The target is the tRNA nuclease CdiA C-terminal domain-containing protein.

Target sequence: MNDDIILKSRYNNITFSEKYKGKRGGIVEVFNNGKQRKQEYNKNLNALKILADMGERYRMLPIIEDGNKNPDAFNLKTKKYTDIKIAESTNAKNIIQSAMKEASKQKASEVIIHLPIKPDSYKQMYRSLRNKLNEGHYQSLEILTVIYPNNQVKIYNLNRIREYIKKTPQI

Starting minibinder: QRLEDYFSAAERREIREAAREELRHQAAADSDDADADDASIDALLDSASFDDRIDHALWYMFSERTYPNQ

The two are predicted to dock like this:
């Protein structure tokens, strides 16, 4: 695919195959060769399967040991690198800040947050993100996808939020 | 100068309605059960600051896609 030029240049010795076919035409592709920690592989695969059942299409990436950053996945619909954060605590502020920070470090444009259990405050989660965007942090991040505890999914356009903040500087 | 003073009455009403829809989603996101009680949602909105209503409204207005639990 011409849209995979960047993926092809770094992952040119990696092949991928369909691991899961979701409802509504979604898929999960996974690497056939290369490395990943087994625990992270399983957690990431579970999150990507939920998204595939909603019609999203992701490719799970292996770790490349070349000194560069290693995003977790590639969004086949947007052609953007994606990081995946599986929340292991209920601290809403920490969940948002760590997910956004890690995705930015991995050179990802998208981030998926999977919430297996209810965070302590959805209000604090939203406020923490709004504050970071208002401060101009994480400018490279474009899309946030949240998998809620009941497997409802919301996809947020961070650039539209940034545009609203610019138009409303009193916020 | 107070934050709500930068918004018209119509804009404040739109923010309240968007916040209501987000609070409905938030209540449902933790459960497979039916929608939250409307009186409970209205009580939360009435007690919320305008700044809190904006937080909820932003999360409703800027979600591009919402997928229900299936």
């Amino acid at each position: 695919m011409n849209d995979d030029i960047i993926l092809k240049s770094r992952y040119n010795n990696i092949t991928f195959s369909e691991k899961y076919k979701g409802k509504r035409g979604g898929i999960v592709e996974v690497f056939n060769n290369g490395k990943q920690r087994k625990q992270e592989y399983n957690k990431n695969l579970n999150a990507l399967k939920i998204l595939a059942d909603m019609g999203e299409r992701y490719r799970m990436l292996p770790i490349i040991e070349d000194g560069n950053k290693n995003p977790d996945a590639f969004n086949l619909k947007t052609k953007k690198y994606t990081d995946i954060k599986i929340a292991e605590s209920t601290n809403a502020k920490n969940i948002i800040q760590s997910a956004m920070k890690e995705a930015s470090k991995q050179k990802a444009s998208e981030v998926i947050i999977h919430l297996p259990i209810k965070p302590d405050s959805y209000k604090q989660m939203y406020r923490s993100l709004r504050n970071k965007l208002n401060e101009g942090h994480y400018q490279s991040l474009e899309i946030l996808t949240v998998i809620y505890p009941n497997n409802q999914v919301k996809i947020y356009n961070l650039n539209r939020i940034r545009e609203y903040i610019k138009k409303t500087p009193q916020i | 100068q107070r934050l709500e003073d930068y918004f018209s009455a119509a804009e404040r009403r739109e923010i309240r309605e968007a916040a209501r829809e987000e609070l409905r989603h938030q209540a449902a996101a933790d459960s497979d059960d039916a929608d939250a009680d409307d009186a409970s949602i209205d009580a939360l909105l009435d007690s919320a600051s305008f700044d809190d209503r904006i937080d909820h409204a932003l999360w409703y207005m800027f979600s591009e896609r919402t997928y229900p639990n299936q």

All structures and binding effects described here come from computation rather than measurement.

Q: Binder Gln26 rests on target Tyr122, and binder Asp55 forms salt bridges with target Arg127 and Arg130. Binder Ala29 and Glu64 make backbone hydrogen bonds to target Asn150 and Ile155, respectively. What is the expected affinity change for Gln26Asn, Ala29Thr, Asp55Trp and Glu64Thr together?

A: A decrease, so the starting design remains the incumbent, the best so far. The variant has no reliable modelled placement. Tryptophan may be too bulky beside the arginines, but no single swap can be blamed.

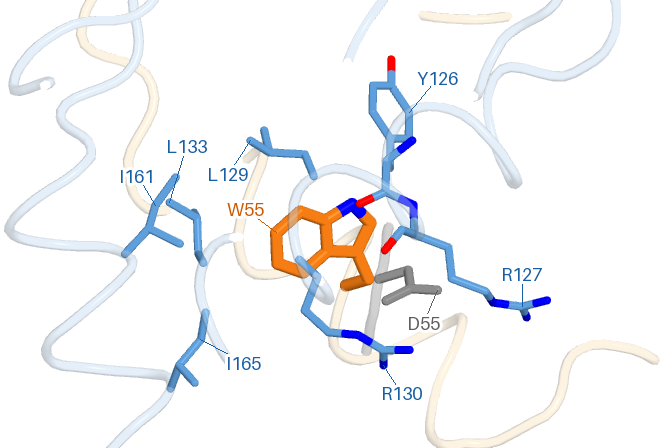
Asp55Trp, with the old side chain gray, the new one orange and target residues, including Tyr126, Arg127 and Arg130, blue. In every panel, a dashed line is a polar contact in that particular model; only those that persist from model to model count as bonds in the text.

Q: Asp55Thr alone removes the binder charge that pairs with target Arg127 and Arg130. Is it predicted to be affinity-enhancing, affinity-reducing or neutral?

A: Affinity-enhancing, and this design becomes the incumbent. Thr55 lies against target Tyr126 and Arg127 and hydrogen-bonds to Arg130, while binder His56 gains contact with target Lys123. Compact packing with a hydroxyl apparently suits this spot better than a negative charge.

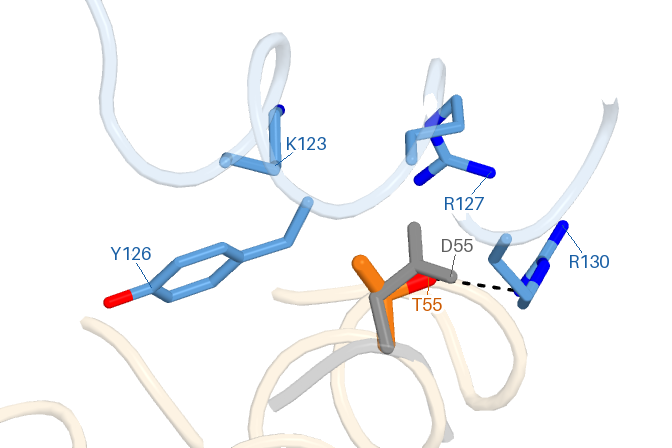
Asp55Thr beside target Lys123, Tyr126, Arg127 and Arg130.

Q: Binder His25 touches target Tyr148, Gln152 and Lys154, and binder Trp59 sits among target Tyr126, Leu129, Tyr156 and Ile161. Binder Gln26 and Glu64 meet target Tyr122 and Asn157, respectively. Do His25Asn, Gln26Lys, Trp59Val and Glu64Asn do anything to binding?

A: Yes, they greatly weaken predicted binding and are dropped. The new contacts are too uncertain to read, though valine plausibly leaves much of tryptophan's hydrophobic pocket empty.

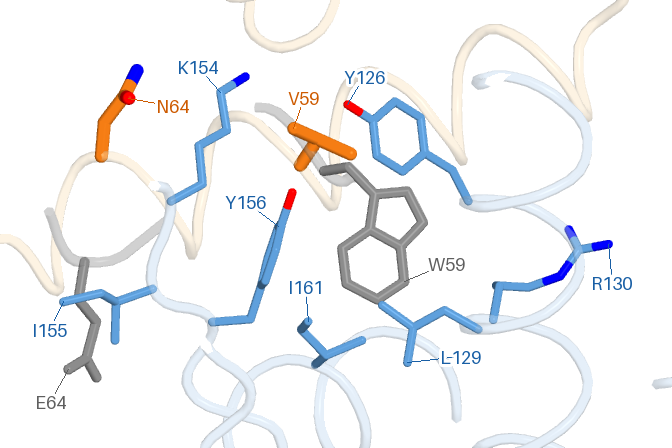
Trp59Val and Glu64Asn with target Tyr126, Leu129, Ile155 and Tyr156.

Q: Binder Asp52 pairs with target Lys123 and Arg127, while binder Tyr67 lies on target Met54 and Val153. With Asp52Tyr and Tyr67Leu, would you expect a stronger or weaker binder?

A: Weaker, by prediction, so the incumbent stays. No dependable bound arrangement emerges. The cost could come from losing the salt bridges, the aromatic ring on the binder's strand, or both.

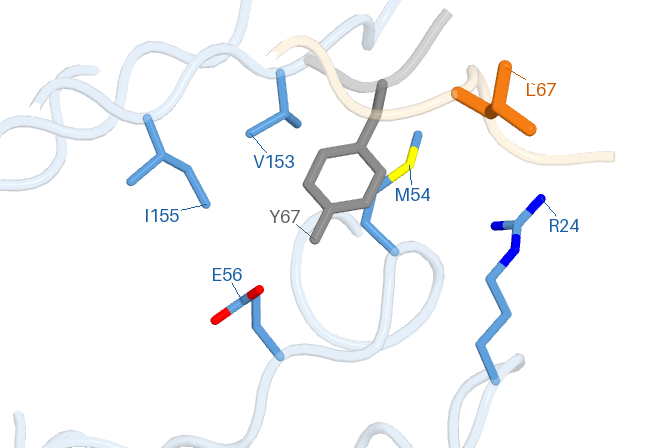
Tyr67Leu near target Met54, Glu56 and Val153.

Q: Binder His25 hydrogen-bonds to target Gln152 and touches Tyr148 and Lys154, and binder Asn69 touches target Asn150. Do His25Val and Asn69Tyr reduce affinity?

A: No, predicted affinity stays about level, and neither swap is kept. Val25 has only a backbone hydrogen bond with target Gln152, and Tyr69 still meets target Asn150. New hydrogen bonds from binder Asp51 and Thr55 to target Arg127 may offset the lost packing.

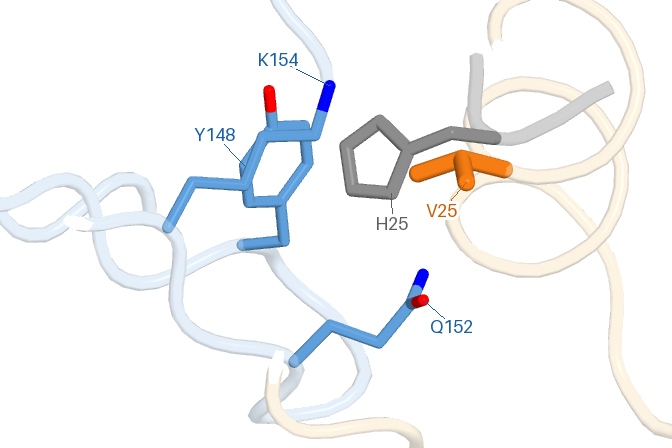
His25Val beside target Tyr148, Gln152 and Lys154.

Q: Binder Gln26 leans on target Tyr122, and binder Asn69 on target Asn150. Frankly, are Gln26Tyr and Asn69Pro bad news for binding?

A: No, good news: predicted binding rises, and both swaps join the incumbent. Tyr26 reaches target Tyr126 as well as Tyr122, and Pro69 adds contact with target Gln152. An aromatic ring probably suits the neighbouring tyrosines, and proline may steady the binder's tail, but their shares cannot be separated.

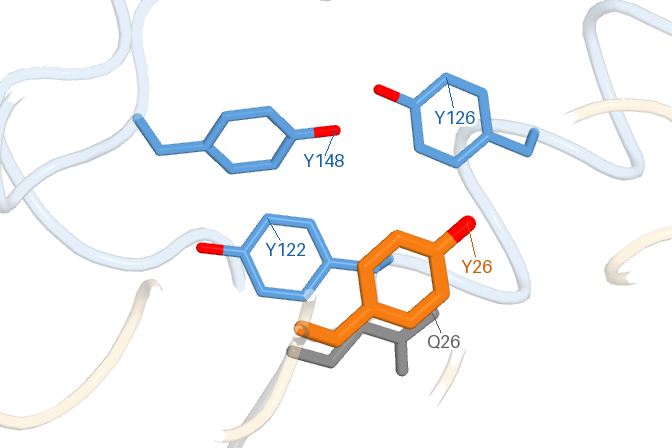
Gln26Tyr among target Tyr122, Tyr126 and Tyr148.

Q: Binder Trp59 fills the hydrophobic pocket and hydrogen-bonds to the backbone of target Tyr126. Binder Arg65 pairs with target Glu56 and lies along Ile155. What affinity change is expected from Trp59Met and Arg65Lys?

A: An increase, and both are carried forward. Met59 loses the hydrogen bond but still touches target Tyr126, Leu129, Tyr156 and Ile161, while Lys65 preserves arginine's contacts. Flexible methionine may fit more comfortably, although the contacts alone do not explain the gain.

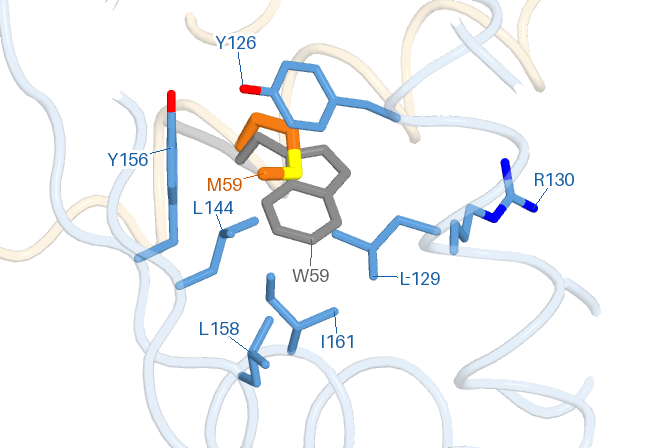
Trp59Met among target Tyr126, Leu129, Tyr156 and Ile161.

Q: Binder His25 and Pro69 both touch target Gln152. Binder Phe62 and Lys65 bond backbone to backbone with target Asn157 and Ile155, respectively. How would you categorise the combination of His25Met, Phe62Tyr, Lys65Tyr and Pro69Thr?

A: Strongly affinity-reducing in the prediction, so it is set aside. Both backbone bonds disappear, as does the salt bridge from binder position 65 to target Glu56. Met25 loses histidine's hydrogen bonds, and Thr69 no longer reaches target Gln152. Together these changes suggest a loosened pairing between the binder's strand and the target's.

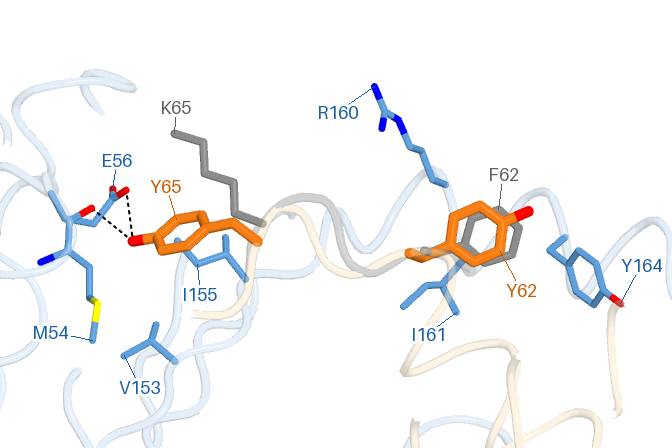
Phe62Tyr and Lys65Tyr with target Glu56, Ile155, Arg160 and Tyr164.

Q: Binder Leu3 touches target Gln170 and Ile171, binder Asp51 and Thr55 engage target Arg127 and Arg130, and binder Ser63 meets target Tyr156. Do Leu3Ser, Asp51Gln, Thr55Tyr and Ser63Ile affect binding at all?

A: Yes, computed binding is far weaker, and the incumbent stands. Without a trustworthy model of the complex the cause is uncertain. Lost charge at binder position 51 and crowding at 55 are both plausible.

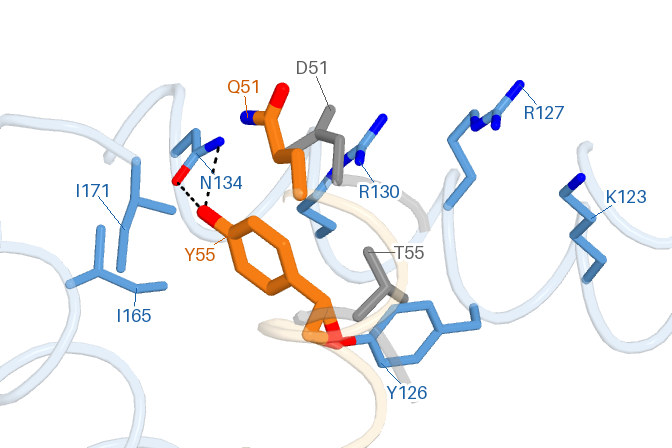
Thr55Tyr and Asp51Gln near target Tyr126, Arg127 and Arg130.

Q: Binder Tyr6 touches target Gln170, and binder Tyr26 spans target Tyr122 and Tyr126. Binder Ala29 bonds to the backbone of target Asn150, a residue that binder Pro69 also touches. Would Tyr6Leu, Tyr26Ile, Ala29Leu and Pro69His make a stronger or weaker binder?

A: Weaker, as modelled, and none is kept. Leu6 shifts to target Pro169, Ile26 loses target Tyr126, and His69 finds no lasting partner. Leu29 packs more widely but gives up the backbone bond, perhaps because its bulk holds the helix away from the target loop.

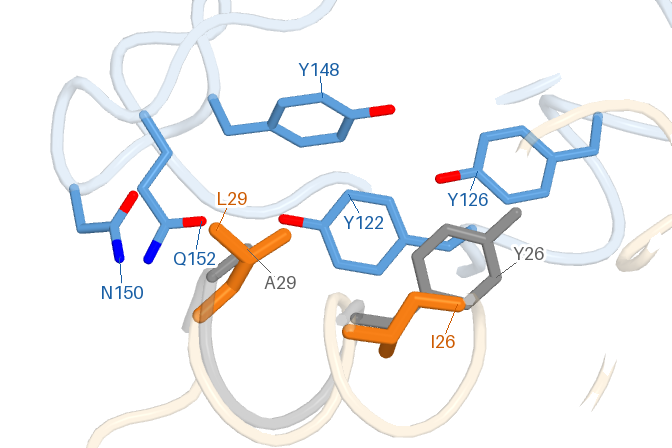
Ala29Leu and Tyr26Ile beside target Tyr122, Tyr126, Tyr148 and Asn150.

Q: Binder Tyr26 rests against target Tyr122 and Tyr126, and binder Met59 against target Tyr126, Leu129, Tyr156 and Ile161. Do Tyr26Glu and Met59Leu lower affinity?

A: Yes, they lower predicted affinity, leaving the incumbent in place. Glu26 retains only target Tyr122, and Leu59 loses target Leu129 and Ile161. Branched leucine may not reach as deeply as methionine, though the missing ring at position 26 could matter too.

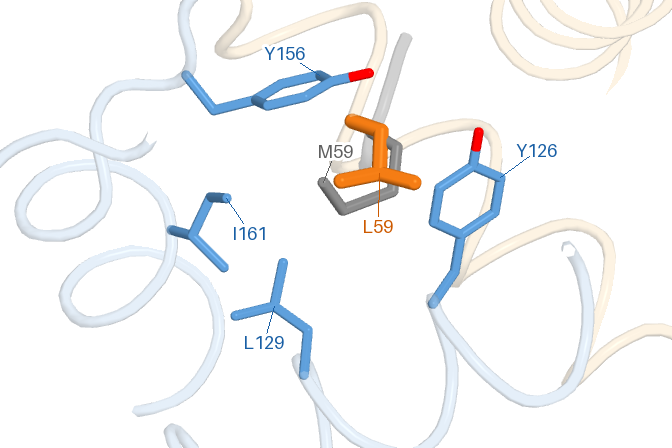
Met59Leu among target Tyr126, Leu129, Tyr156 and Ile161.

Q: Binder Asp30 forms a salt bridge with target Lys118 and a hydrogen bond with Tyr122, while binder Met59 occupies the pocket. Do Asp30Ser and Met59Arg spell trouble for binding?

A: Yes, predicted binding suffers badly, and the design is dropped. It cannot be placed on the target with any certainty. Burying arginine's charge among hydrophobic residues is probably costly, and serine cannot replace the salt bridge.

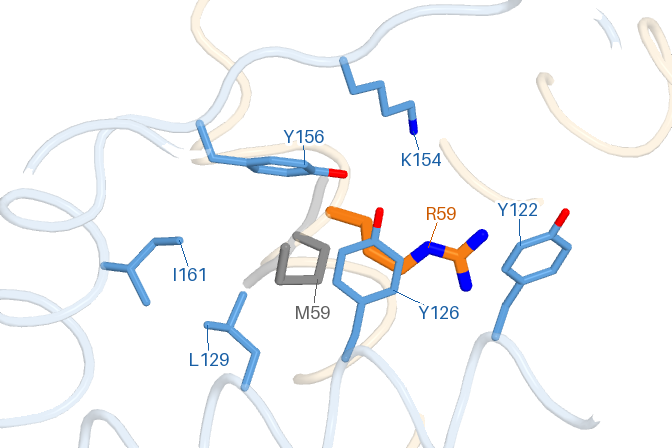
Met59Arg near target Tyr126, Leu129, Tyr156 and Ile161.

Q: Binder Ala29 touches target Tyr148 and bonds to the backbone of Asn150, and binder Leu58 lies against target Arg130 and Tyr164. What is the expected affinity change with Ala29Gln and Leu58Met?

A: A large decrease, so neither is adopted. Gln29 hydrogen-bonds to target Asn150 and Gln152 but loses the backbone-to-backbone link, while Met58 adds target Ile161. As with leucine at binder position 29, added contacts may not repay the loss of a close backbone approach.

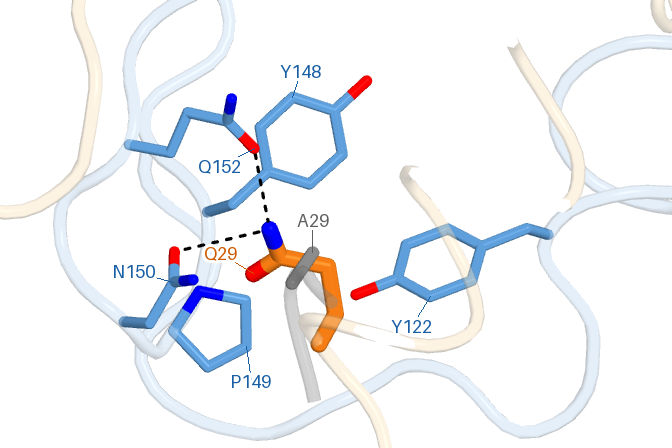
Ala29Gln beside target Tyr122, Tyr148, Asn150 and Gln152.

Q: Binder Asp30, Asp51 and Lys65 form salt bridges with target Lys118, the Arg127 and Arg130 pair, and Glu56, respectively. Binder Phe62 sits against target Arg160, Ile161 and Tyr164. Taken together, are Asp30Ile, Asp51Gln, Phe62Gln and Lys65Ala affinity-enhancing, affinity-reducing or neutral?

A: Sharply affinity-reducing, as computed, and the incumbent holds. Those salt bridges vanish, Gln62 loses target Tyr164, and Ala65 makes no consistent contact. Removing charge pairing and aromatic packing at once likely weakens several parts of the interface.

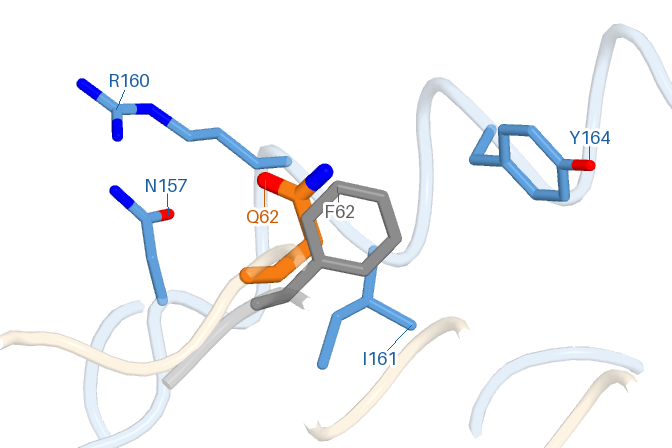
Phe62Gln with target Asn157, Arg160, Ile161 and Tyr164.

Q: Binder Glu22 pairs with target Lys154, and binder His25 hydrogen-bonds to target Tyr148 and Gln152. Binder Ile15 only grazes target Tyr164, as binder Pro68 does target Met54, Asn151 and Gln152. Do Ile15Leu, Glu22Gln, His25Phe and Pro68Tyr change binding at all?

A: Yes, they strengthen predicted binding, and all enter the incumbent. Gln22 touches target Lys154 and hydrogen-bonds to Tyr156, while Phe25 keeps histidine's packing without its hydrogen bonds. Tyr68 rests on target Gln152 and makes a backbone hydrogen bond with target Arg24, whereas Leu15 remains marginal. The gain may come from a less polar ring at position 25 or a better anchored tail, but no swap is isolated.

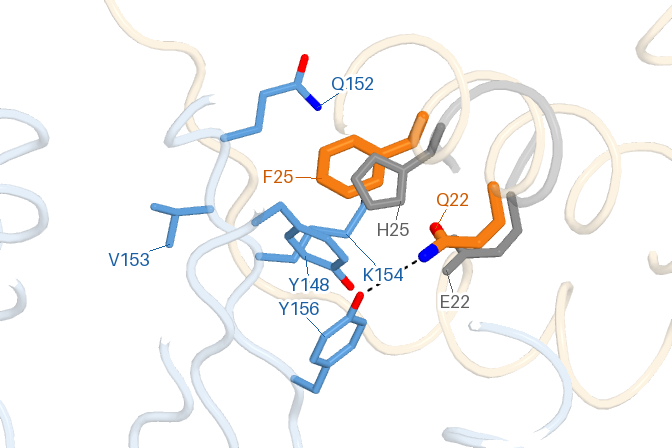
His25Phe and Glu22Gln beside target Tyr148, Gln152, Lys154 and Tyr156.

Q: Binder Tyr6 touches target Gln170, and binder His56 touches target Lys123. If Tyr6Phe and His56Tyr are made, would you call the result stronger or weaker?

A: Much weaker in the prediction, so both are discarded. Phe6 has no stable target contact, while Tyr56 still meets target Lys123. Binder Gln22 also loses its hydrogen bond to target Tyr156. These modest shifts do not readily explain so large a drop.

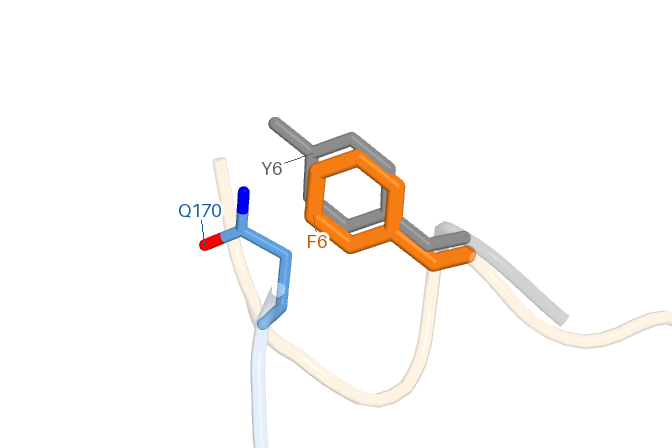
Tyr6Phe near target Gln170.

Q: Binder Ile54 lies against target Ile171. Does Ile54Leu reduce affinity?

A: No, it leaves predicted affinity about as it is, and the incumbent keeps Ile54. Leucine touches the same target residue, which suggests that either hydrophobic shape serves here.

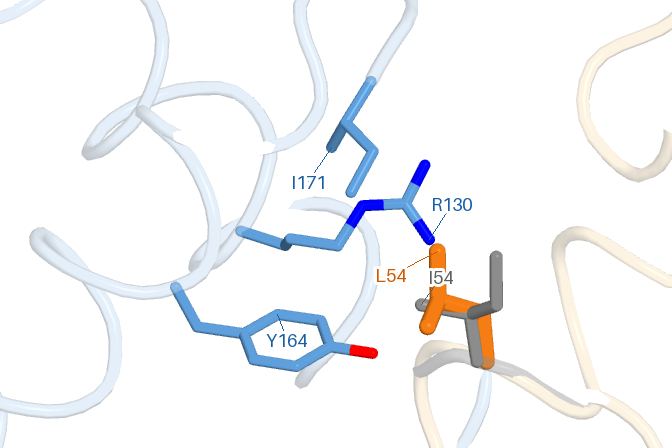
Ile54Leu with target Arg130, Tyr164 and Ile171.

The best design overall carries Ile15Leu, Glu22Gln, His25Phe, Gln26Tyr, Asp55Thr, Trp59Met, Arg65Lys, Pro68Tyr and Asn69Pro. It is predicted to bind far better than the starting design, with a confidently modelled interface.

Final sequence: QRLEDYFSAAERRELREAAREQLRFYAAADSDDADADDASIDALLDSASFDDRITHALMYMFSEKTYYPQ

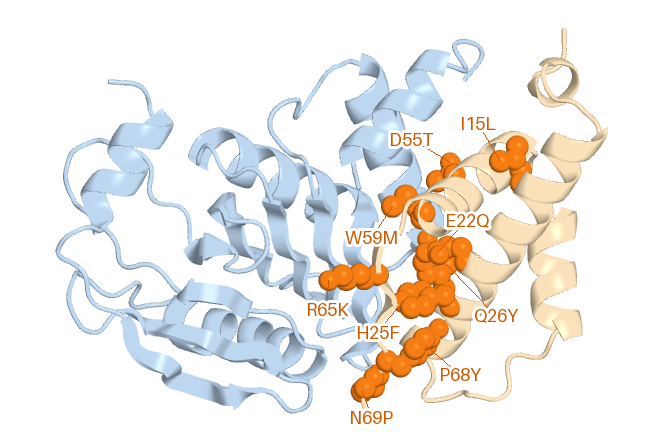
The final complex, with the target pale blue, the binder pale orange and side chains that differ from the start shown as orange spheres.

Q: What does this target want from a binder?

A: On the binder's third helix, the predictions favor compact threonine at 55, the only gain traced to a single swap, and methionine at 59 in the pocket by target Tyr126, Tyr156 and Ile161. The best design also retains binder Asp51 and Asp52 facing target Lys123, Arg127 and Arg130, and binder Leu58 and Phe62 against target Tyr164.

On the first helix, they favor aromatic rings at 25 and 26 against the target's tyrosines, small alanine at 29 beside target Asn150, and aspartate at 30 near target Lys118. Along the strand, they favor intact backbone pairing with target Val153 and Ile155, with binder Lys65 and Tyr67 followed by Tyr68 and Pro69.

The predictions argue against large rings at binder position 55, larger residues at 29, branched or charged ones at 59, and removing the charges at 30, 51, 52 or 65. These cautions are inferences, since each comes from designs carrying more than one swap.